# Nanobody changes against 5-carboxymethyl-2-hydroxymuconate Delta-isomerase

Target sequence: MPHLVILYTGQLDAETNMKVLCRDLADAMLTVVDEAGKQVFPTGGTRVLAYPAPHYAVADGGTAGRKAAQFDNNPHGGSEDYAFVYLNVRMGKGRSDATQKRAGDTLVEVTQKHFADLFAKRHIGITLQIDVGPEVFDNKHSNIHPLFASL

Starting nanobody, numbered sequentially along the chain: QVQLVESGGGSVQAGGSLRLSCAASGNTSRILIMGWFRQAPGKEREGVAALLTINGGTYYADSVKGRFTVSLDNAKNTVYLQMNSLKPEDTALYYCAAGGSLRGLRVLAPETYSYWGQGTQVTVSA

In silico complex, binder last:
Amino acid sequence: MPHLVILYTGQLDAETNMKVLCRDLADAMLTVVDEAGKQVFPTGGTRVLAYPAPHYAVADGGTAGRKAAQFDNNPHGGSEDYAFVYLNVRMGKGRSDATQKRAGDTLVEVTQKHFADLFAKRHIGITLQIDVGPEVFDNKHSNIHPLFASL
Amino acid sequence: QVQLVESGGGSVQAGGSLRLSCAASGNTSRILIMGWFRQAPGKEREGVAALLTINGGTYYADSVKGRFTVSLDNAKNTVYLQMNSLKPEDTALYYCAAGGSLRGLRVLAPETYSYWGQGTQVTVSA
Repeated sequence: MPHLVILYTGQLDAETNMKVLCRDLADAMLTVVDEAGKQVFPTGGTRVLAYPAPHYAVADGGTAGRKAAQFDNNPHGGSEDYAFVYLNVRMGKGRSDATQKRAGDTLVEVTQKHFADLFAKRHIGITLQIDVGPEVFDNKHSNIHPLFASL
Repeated sequence: QVQLVESGGGSVQAGGSLRLSCAASGNTSRILIMGWFRQAPGKEREGVAALLTINGGTYYADSVKGRFTVSLDNAKNTVYLQMNSLKPEDTALYYCAAGGSLRGLRVLAPETYSYWGQGTQVTVSA
């Protein structure tokens, strides 16, 4: 199970570089530490996977956005189509509320900074959520994790 | 398009202190990291300190840990380097740098940074 999954409306591939966002989010995950200064997301297990939706519907399909673009100097004008980005983080149980908030705030900052210019030019929704829950079963078979065993 | 302007350099005796400032302007909304680098004559540019704008995390070269402190004033878009207990080997041209990507967390590597200031001279006399 990836630690961070991104589902997004596929037109964004022409408007921003999602590969860069994935790299920056993975790097930012590695900076998250708990109250003791211990790394929260293990390096070998950190991954960010982004999935474009080729078919999507968002809200009213663009009607309100088209009207706003027609009738004022809307800073988000010009777009007749909405974009949406959903980021979901799977975090292991046993972390404090403060550690969970630090993780969320860190990743929100990366995401909002990535989309800052686009947010000013078009209608876009961005939602980030952290899910915490016990694994019923967990098996890892990886030749990546041993690269970081001595960390 | 980010512009960086350093200030606060000067001459000081060993054991003294200086505070460098770096004012950032332009489109800073996508900056994820700010760093300080230095280059002595005949030497390679080396990373000194870095600060993550996303969560305030700080990083230091071993040679300056405990003596230098990096900080950020978000309201002024200004990063500072407080340099205490200065030594003659700290003599160098100090550069401010900014990056829009973390590049695998190589925070003290010049390649991580896309924007550079012109530098401010620090001279520490014995």

Nothing here was tested at the bench: all structures and effects on binding are computed predictions.

## L102G

The first mutant removed the side chain of the binder's Leu102, in CDR3. This leucine lay against Asp27 and Ala28 of a target helix, and its backbone hydrogen-bonded to the target's Asp24.

The mutant came out far behind the starting design in the prediction, and its position on the target was uncertain. Glycine can still form a backbone hydrogen bond, so the likely costs were lost nonpolar contact and a floppier loop.

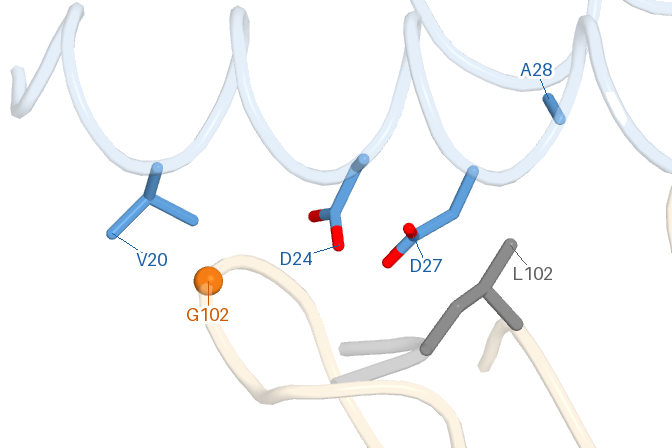
L102G laid onto the earlier design's pose near target Val20, Asp24, Asp27 and Ala28, with the old side chain in gray, the new residue in orange and the target in blue. Here and below, any dashes link polar atoms that lie close in one sampled model; the text goes by what most predictions agree on, which may be fewer bonds.

## L102H

Histidine next replaced the same leucine, which rested on the target's Asp27 and Ala28.

In silico, this mutant also underperformed the starting design by a wide margin. No reliable binding mode emerged. Taken with the glycine result, this suggested that bulk alone was insufficient, and that a flat, polar ring was a poor substitute for a branched aliphatic side chain.

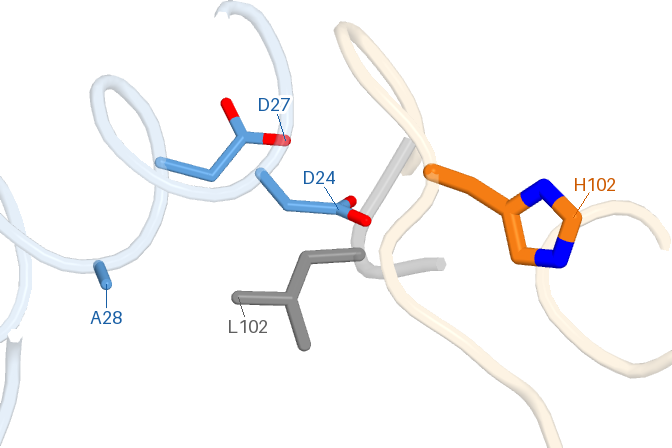
L102H superposed on the earlier design's pose, with target Asp24, Asp27 and Ala28.

## L105P

The binder's Leu105, further along CDR3, nestled against the target's Asp27, Leu30 and Thr31. This mutant made it a proline.

The modelled interface deteriorated severely, and the nanobody could not be placed with confidence. Proline has a shorter reach, lacks a backbone NH and restricts the chain. It may have disturbed both the side-chain contacts and the neighbouring Gly104, whose backbone bonded to the target's Asp27.

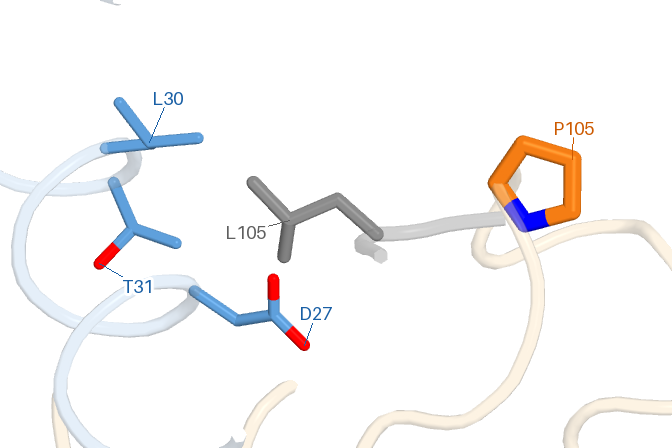
L105P overlaid on the earlier design's pose, with target Asp27, Leu30 and Thr31.

## R103K

Arg103 of CDR3, which only grazed the target's Asp27, became lysine.

The prediction put this mutant about level with the starting design, which was retained. Lysine made the same marginal contact, and a backbone hydrogen bond appeared between the binder's Ile31 and the target's Lys113 without evident benefit. Exchanging one long, positive side chain for another probably mattered little at so loosely engaged a position.

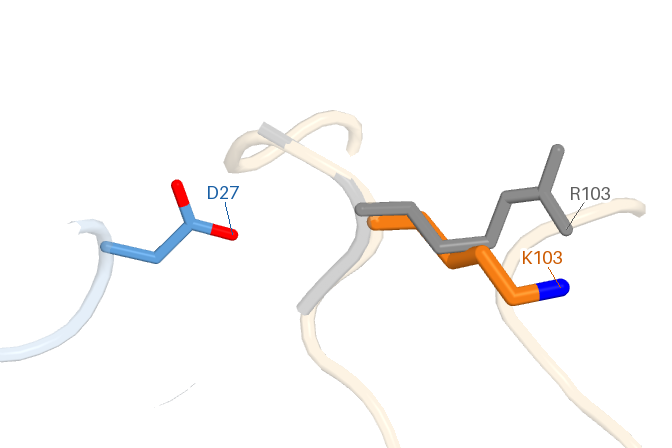
R103K beside target Asp27.

## S29N

In CDR1, asparagine replaced Ser29, which had faint contacts with the target's Lys113, Ala116 and Asp117.

The modelled interface was essentially as good as before, and the change was not adopted. The longer side chain settled against the target's Ala116, but this small contact at the rim apparently added little.

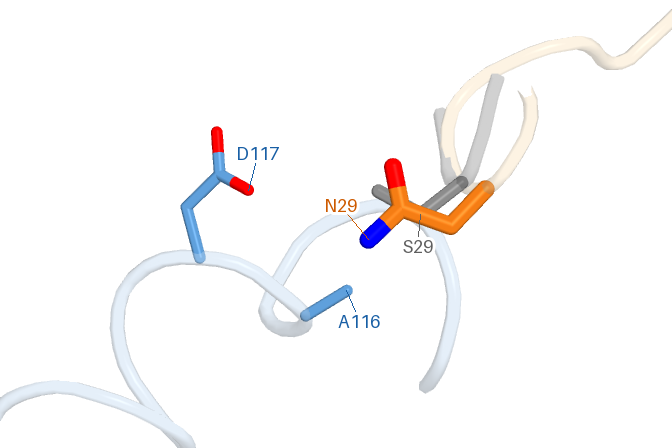
S29N near target Ala116 and Asp117.

## N55H

The binder's Asn55, in CDR2, hydrogen-bonded to both Thr31 and Thr106 of the target and also sat against Thr106. It was changed to histidine.

This mutant fell far behind the starting design in the prediction, with no dependable placement on the target. A compact amide can donate and accept hydrogen bonds, which suits a site between threonines on separate helices. The larger ring probably could not reproduce that geometry.

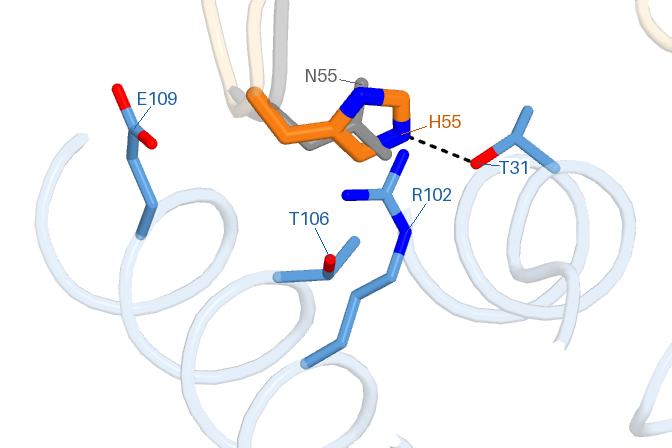
N55H with target Thr31, Arg102, Thr106 and Glu109.

## R30K/S101Q

Two changes came together. Arg30 of CDR1, which brushed the target's Lys113, His114 and Asp117, became lysine. Ser101 of CDR3, which hydrogen-bonded to the target's Asp24, became glutamine.

The double mutant outperformed the starting design in silico and became the working design. Lys30 formed a salt bridge with the target's Asp117, while Gln101 gave up the Asp24 bond and reached the target's Val20. Either the charge pair or the added contact could have helped, and this mutant alone could not separate them.

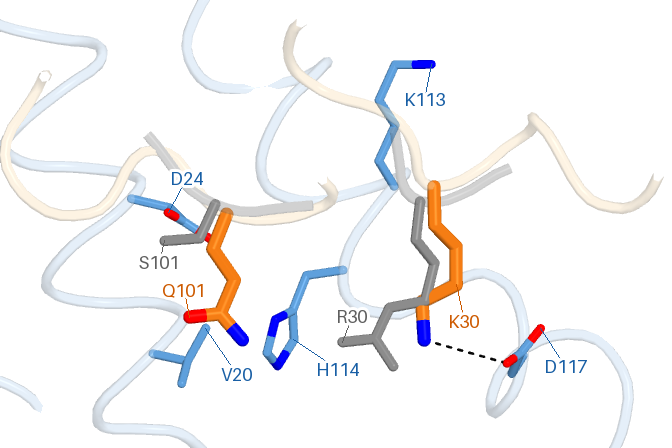
R30K/S101Q with target Val20, Asp24, Lys113, His114 and Asp117.

## G100E

Glutamate was introduced at the binder's Gly100, a CDR3 residue that scarcely met the target's Asp24.

The modelled interface improved, and G100E joined the working design. Glu100 was just as marginal a neighbour of Asp24, so direct contacts did not explain the gain. Replacing glycine may have limited the loop's flexibility, although that remained conjecture.

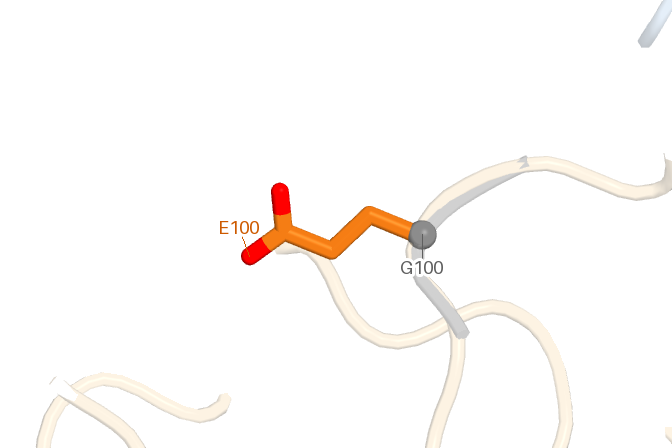
G100E, with no target residue close enough to be drawn.

## L105F

Phenylalanine replaced the binder's Leu105, which leaned on the target's Asp27, Leu30 and Thr31.

The result was a large step behind the working design in the prediction, and the arrangement of the complex became uncertain. The side chain was still hydrophobic, so shape was the likelier problem. With both proline and phenylalanine faring badly, this spot appeared to need something close to leucine's length and branching.

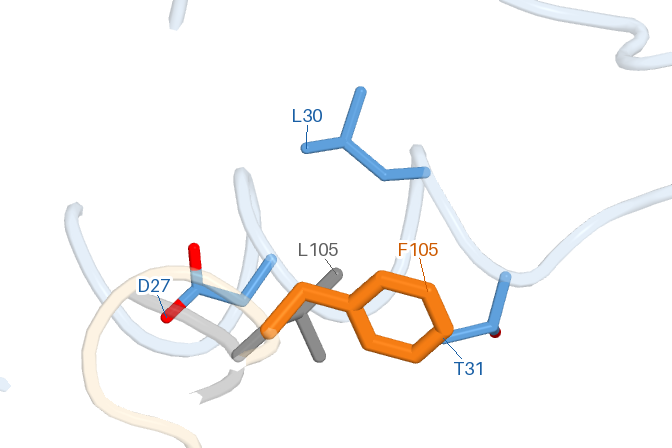
L105F with target Asp27, Leu30 and Thr31.

## L52E

Leu52 of CDR2, in contact with the target's Thr31, was changed to glutamate.

In silico the mutant underperformed the working design badly, and it found no well-defined position on the target. Leucine offers a nonpolar partner for threonine's methyl group. A carboxylate would lose that match and would probably be costly to shield from water without a positive partner.

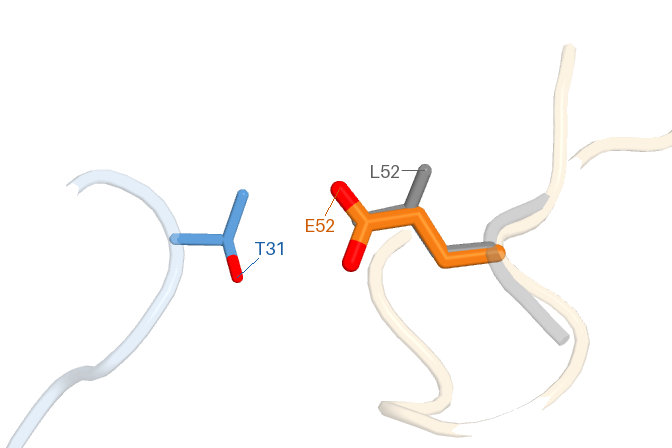
L52E laid onto the earlier design's pose, beside target Thr31.

## T53V

The adjacent binder residue, Thr53, had only a glancing contact with the target's Lys113. It became valine, which has a similar shape but no hydroxyl.

The prediction showed no real difference, so the working design kept threonine. Valine stayed on the fringe of Lys113, suggesting that the hydroxyl contributed little to the interface.

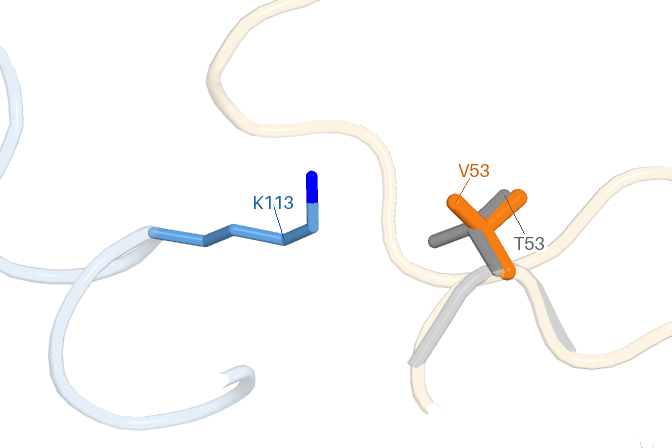
T53V near target Lys113.

## L102G

Glycine was tried again at the binder's position 102, now alongside R30K/G100E/S101Q. In this background, Leu102 lay against the target's Asp27 and kept its backbone bond to Asp24.

The modelled interface deteriorated sharply relative to the working design, and the placement was again unreliable. The accumulated changes evidently could not compensate for losing this leucine.

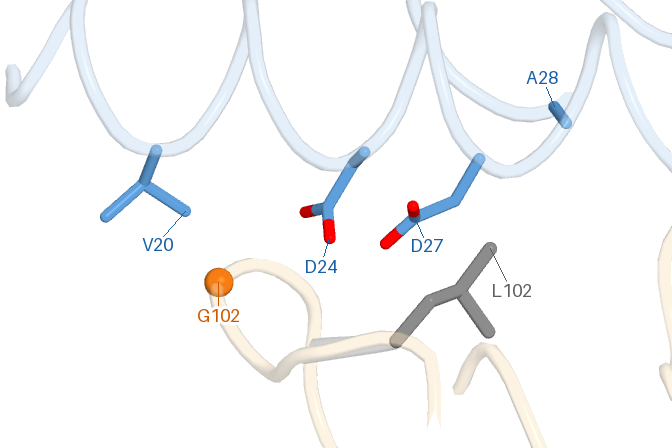
L102G superposed on the earlier design's pose, with target Val20, Asp24, Asp27 and Ala28.

## Q101S

This mutant returned the binder's Gln101, which rested against the target's Val20, to serine while keeping Lys30 and Glu100.

It came out behind the working design in the prediction, and glutamine stayed. Serine recovered its hydrogen bond to the target's Asp24 but lost the Val20 contact. This isolated a contribution from glutamine, whose reach to a nonpolar surface was apparently worth more than serine's hydrogen bond.

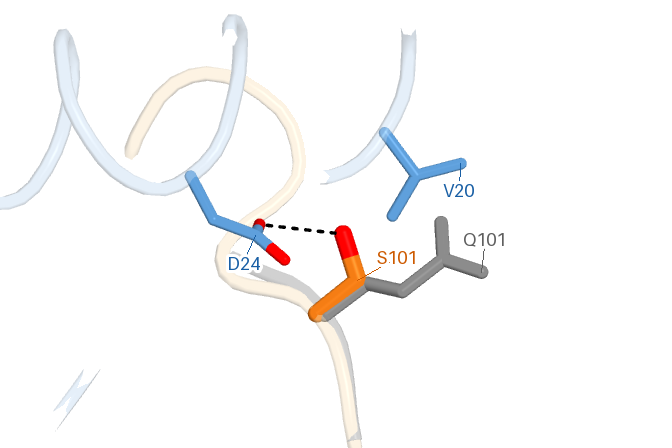
Q101S with target Val20 and Asp24.

## S29A

Alanine replaced the binder's Ser29, still only loosely in touch with the target's Lys113, Ala116 and Asp117.

The mutant performed on a par with the working design in silico and was set aside. Alanine retained faint contacts with Lys113 and Ala116. Since serine, asparagine and alanine all behaved alike, the position seemed peripheral.

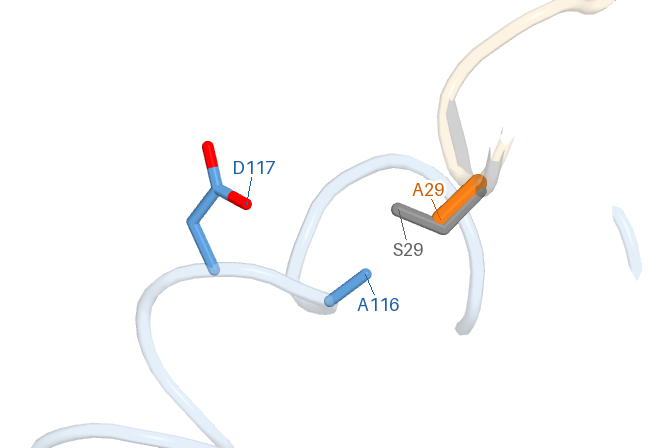
S29A near target Ala116 and Asp117.

## Y59F

Tyr59 of CDR2, which skimmed the target's Thr31, lost its hydroxyl in a change to phenylalanine.

This mutant came out ahead in the prediction and became the working design. The ring still made only minimal contact with Thr31, leaving the gain without a clear structural explanation. A less polar ring may simply have suited the edge of the interface better.

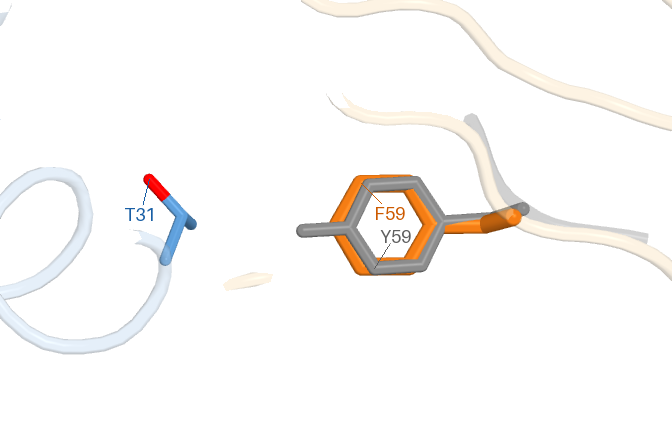
Y59F beside target Thr31.

## I54L

The binder's Ile54, in CDR2, spanned two target helices, touching Ala28 on one and Thr106, Glu109, Val110 and Lys113 on the other. It was replaced with its isomer, leucine.

The modelled interface deteriorated greatly compared with the working design. Leucine held on to only Glu109 and Val110, and the binder's Asn55 no longer sat snugly against the target's Thr106. A new backbone bond from the binder's Ile31 to the target's Lys113 did not make up for this. Isoleucine branches closer to the backbone, which probably let it fill the groove in a way leucine could not.

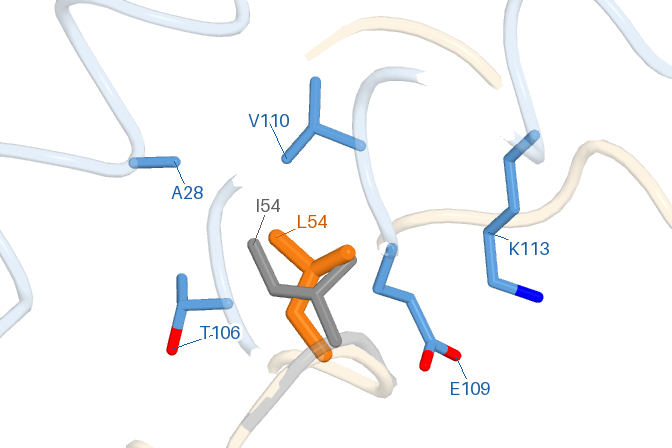
I54L with target Ala28, Thr106, Glu109, Val110 and Lys113.

## F59G/Q101E

The binder's Phe59, at the margin of the target's Thr31, became glycine. At the same time its Gln101, lying against the target's Val20, became glutamate.

The pair heavily underperformed the working design in silico. Gly59 had no consistent target contact, whereas Glu101 still reached Val20. Elsewhere, the binder's Asn55 lost its hydrogen bond to the target's Thr106, and Leu105 lost a backbone bond to the target's Asp27. Removing the ring may have loosened CDR2, or the new charge may have been repelled by the target's Asp24, but neither change was tested alone.

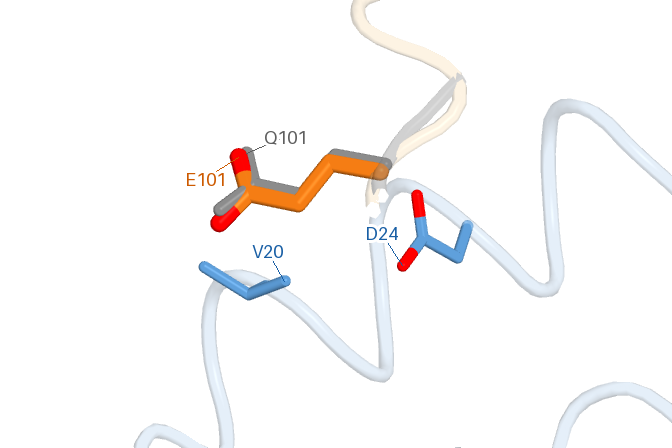
Q101E with target Val20 and Asp24.

## K30R

The binder's Lys30, which formed a salt bridge with the target's Asp117, was returned to arginine.

The prediction barely distinguished this mutant from the working design, so lysine remained. Arginine lay against Asp117 and hydrogen-bonded to the backbone of the target's His114, while the binder's Asn27 gained a hydrogen bond to Asp117. These contacts seemed an even trade for the salt bridge. Together with Q101S, this pointed to glutamine as the main source of the R30K/S101Q gain.

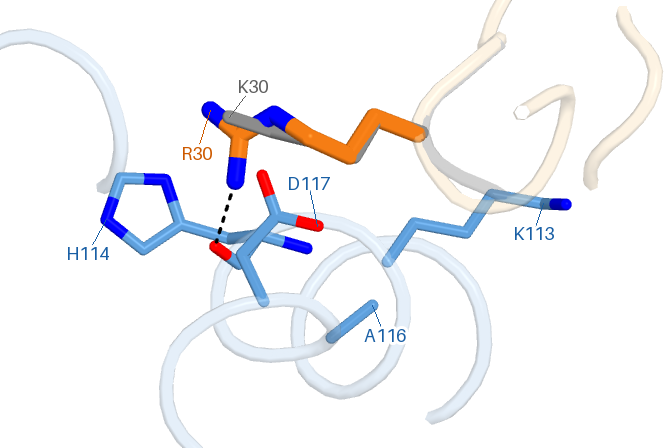
K30R with target Lys113, His114, Ala116 and Asp117.

## The final design and what the target favors

The best design carried R30K/Y59F/G100E/S101Q. It came out far ahead of the starting nanobody in the prediction, with a confidently modelled interface.

Final sequence: QVQLVESGGGSVQAGGSLRLSCAASGNTSKILIMGWFRQAPGKEREGVAALLTINGGTFYADSVKGRFTVSLDNAKNTVYLQMNSLKPEDTALYYCAAGEQLRGLRVLAPETYSYWGQGTQVTVSA

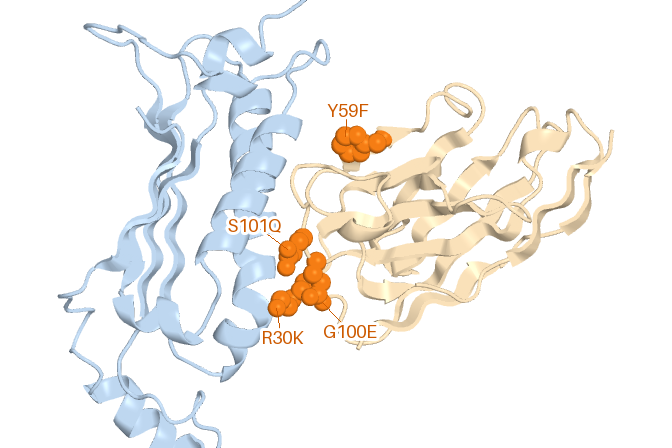
The final complex, with the target in pale blue, the binder in pale orange and the side chains that differ from the start as orange spheres.

The predictions favored a core of closely fitted aliphatic side chains on the target's helices. On the binder, these were Ile54 in the groove by the target's Ala28 and Val110, Leu102 over Asp27 and Ala28, Leu105 over Asp27, Leu30 and Thr31, and Leu52 against Thr31. Polar contacts came from the compact amide of Asn55, bridging the target's Thr31 and Thr106, and from the CDR3 backbone, bonding to Asp24 and Asp27. The binder's Leu32 also contacted the target's Asp24 and Lys113 but was never varied.

The gains came around this core. The predictions preferred glutamine to serine at binder position 101, where it reached the target's Val20. They also favored Glu100 and Phe59, for reasons the contacts did not reveal. Either lysine or arginine served at position 30 near the target's Asp117, and positions 29, 53 and 103 tolerated the modest changes tried.

The predictions argued against glycine or histidine at binder position 102, proline or phenylalanine at 105, a negative charge at 52, histidine at 55 and the F59G/Q101E combination. Even leucine for isoleucine at 54 was costly, so in the core they favored preserving side-chain shape as well as hydrophobicity.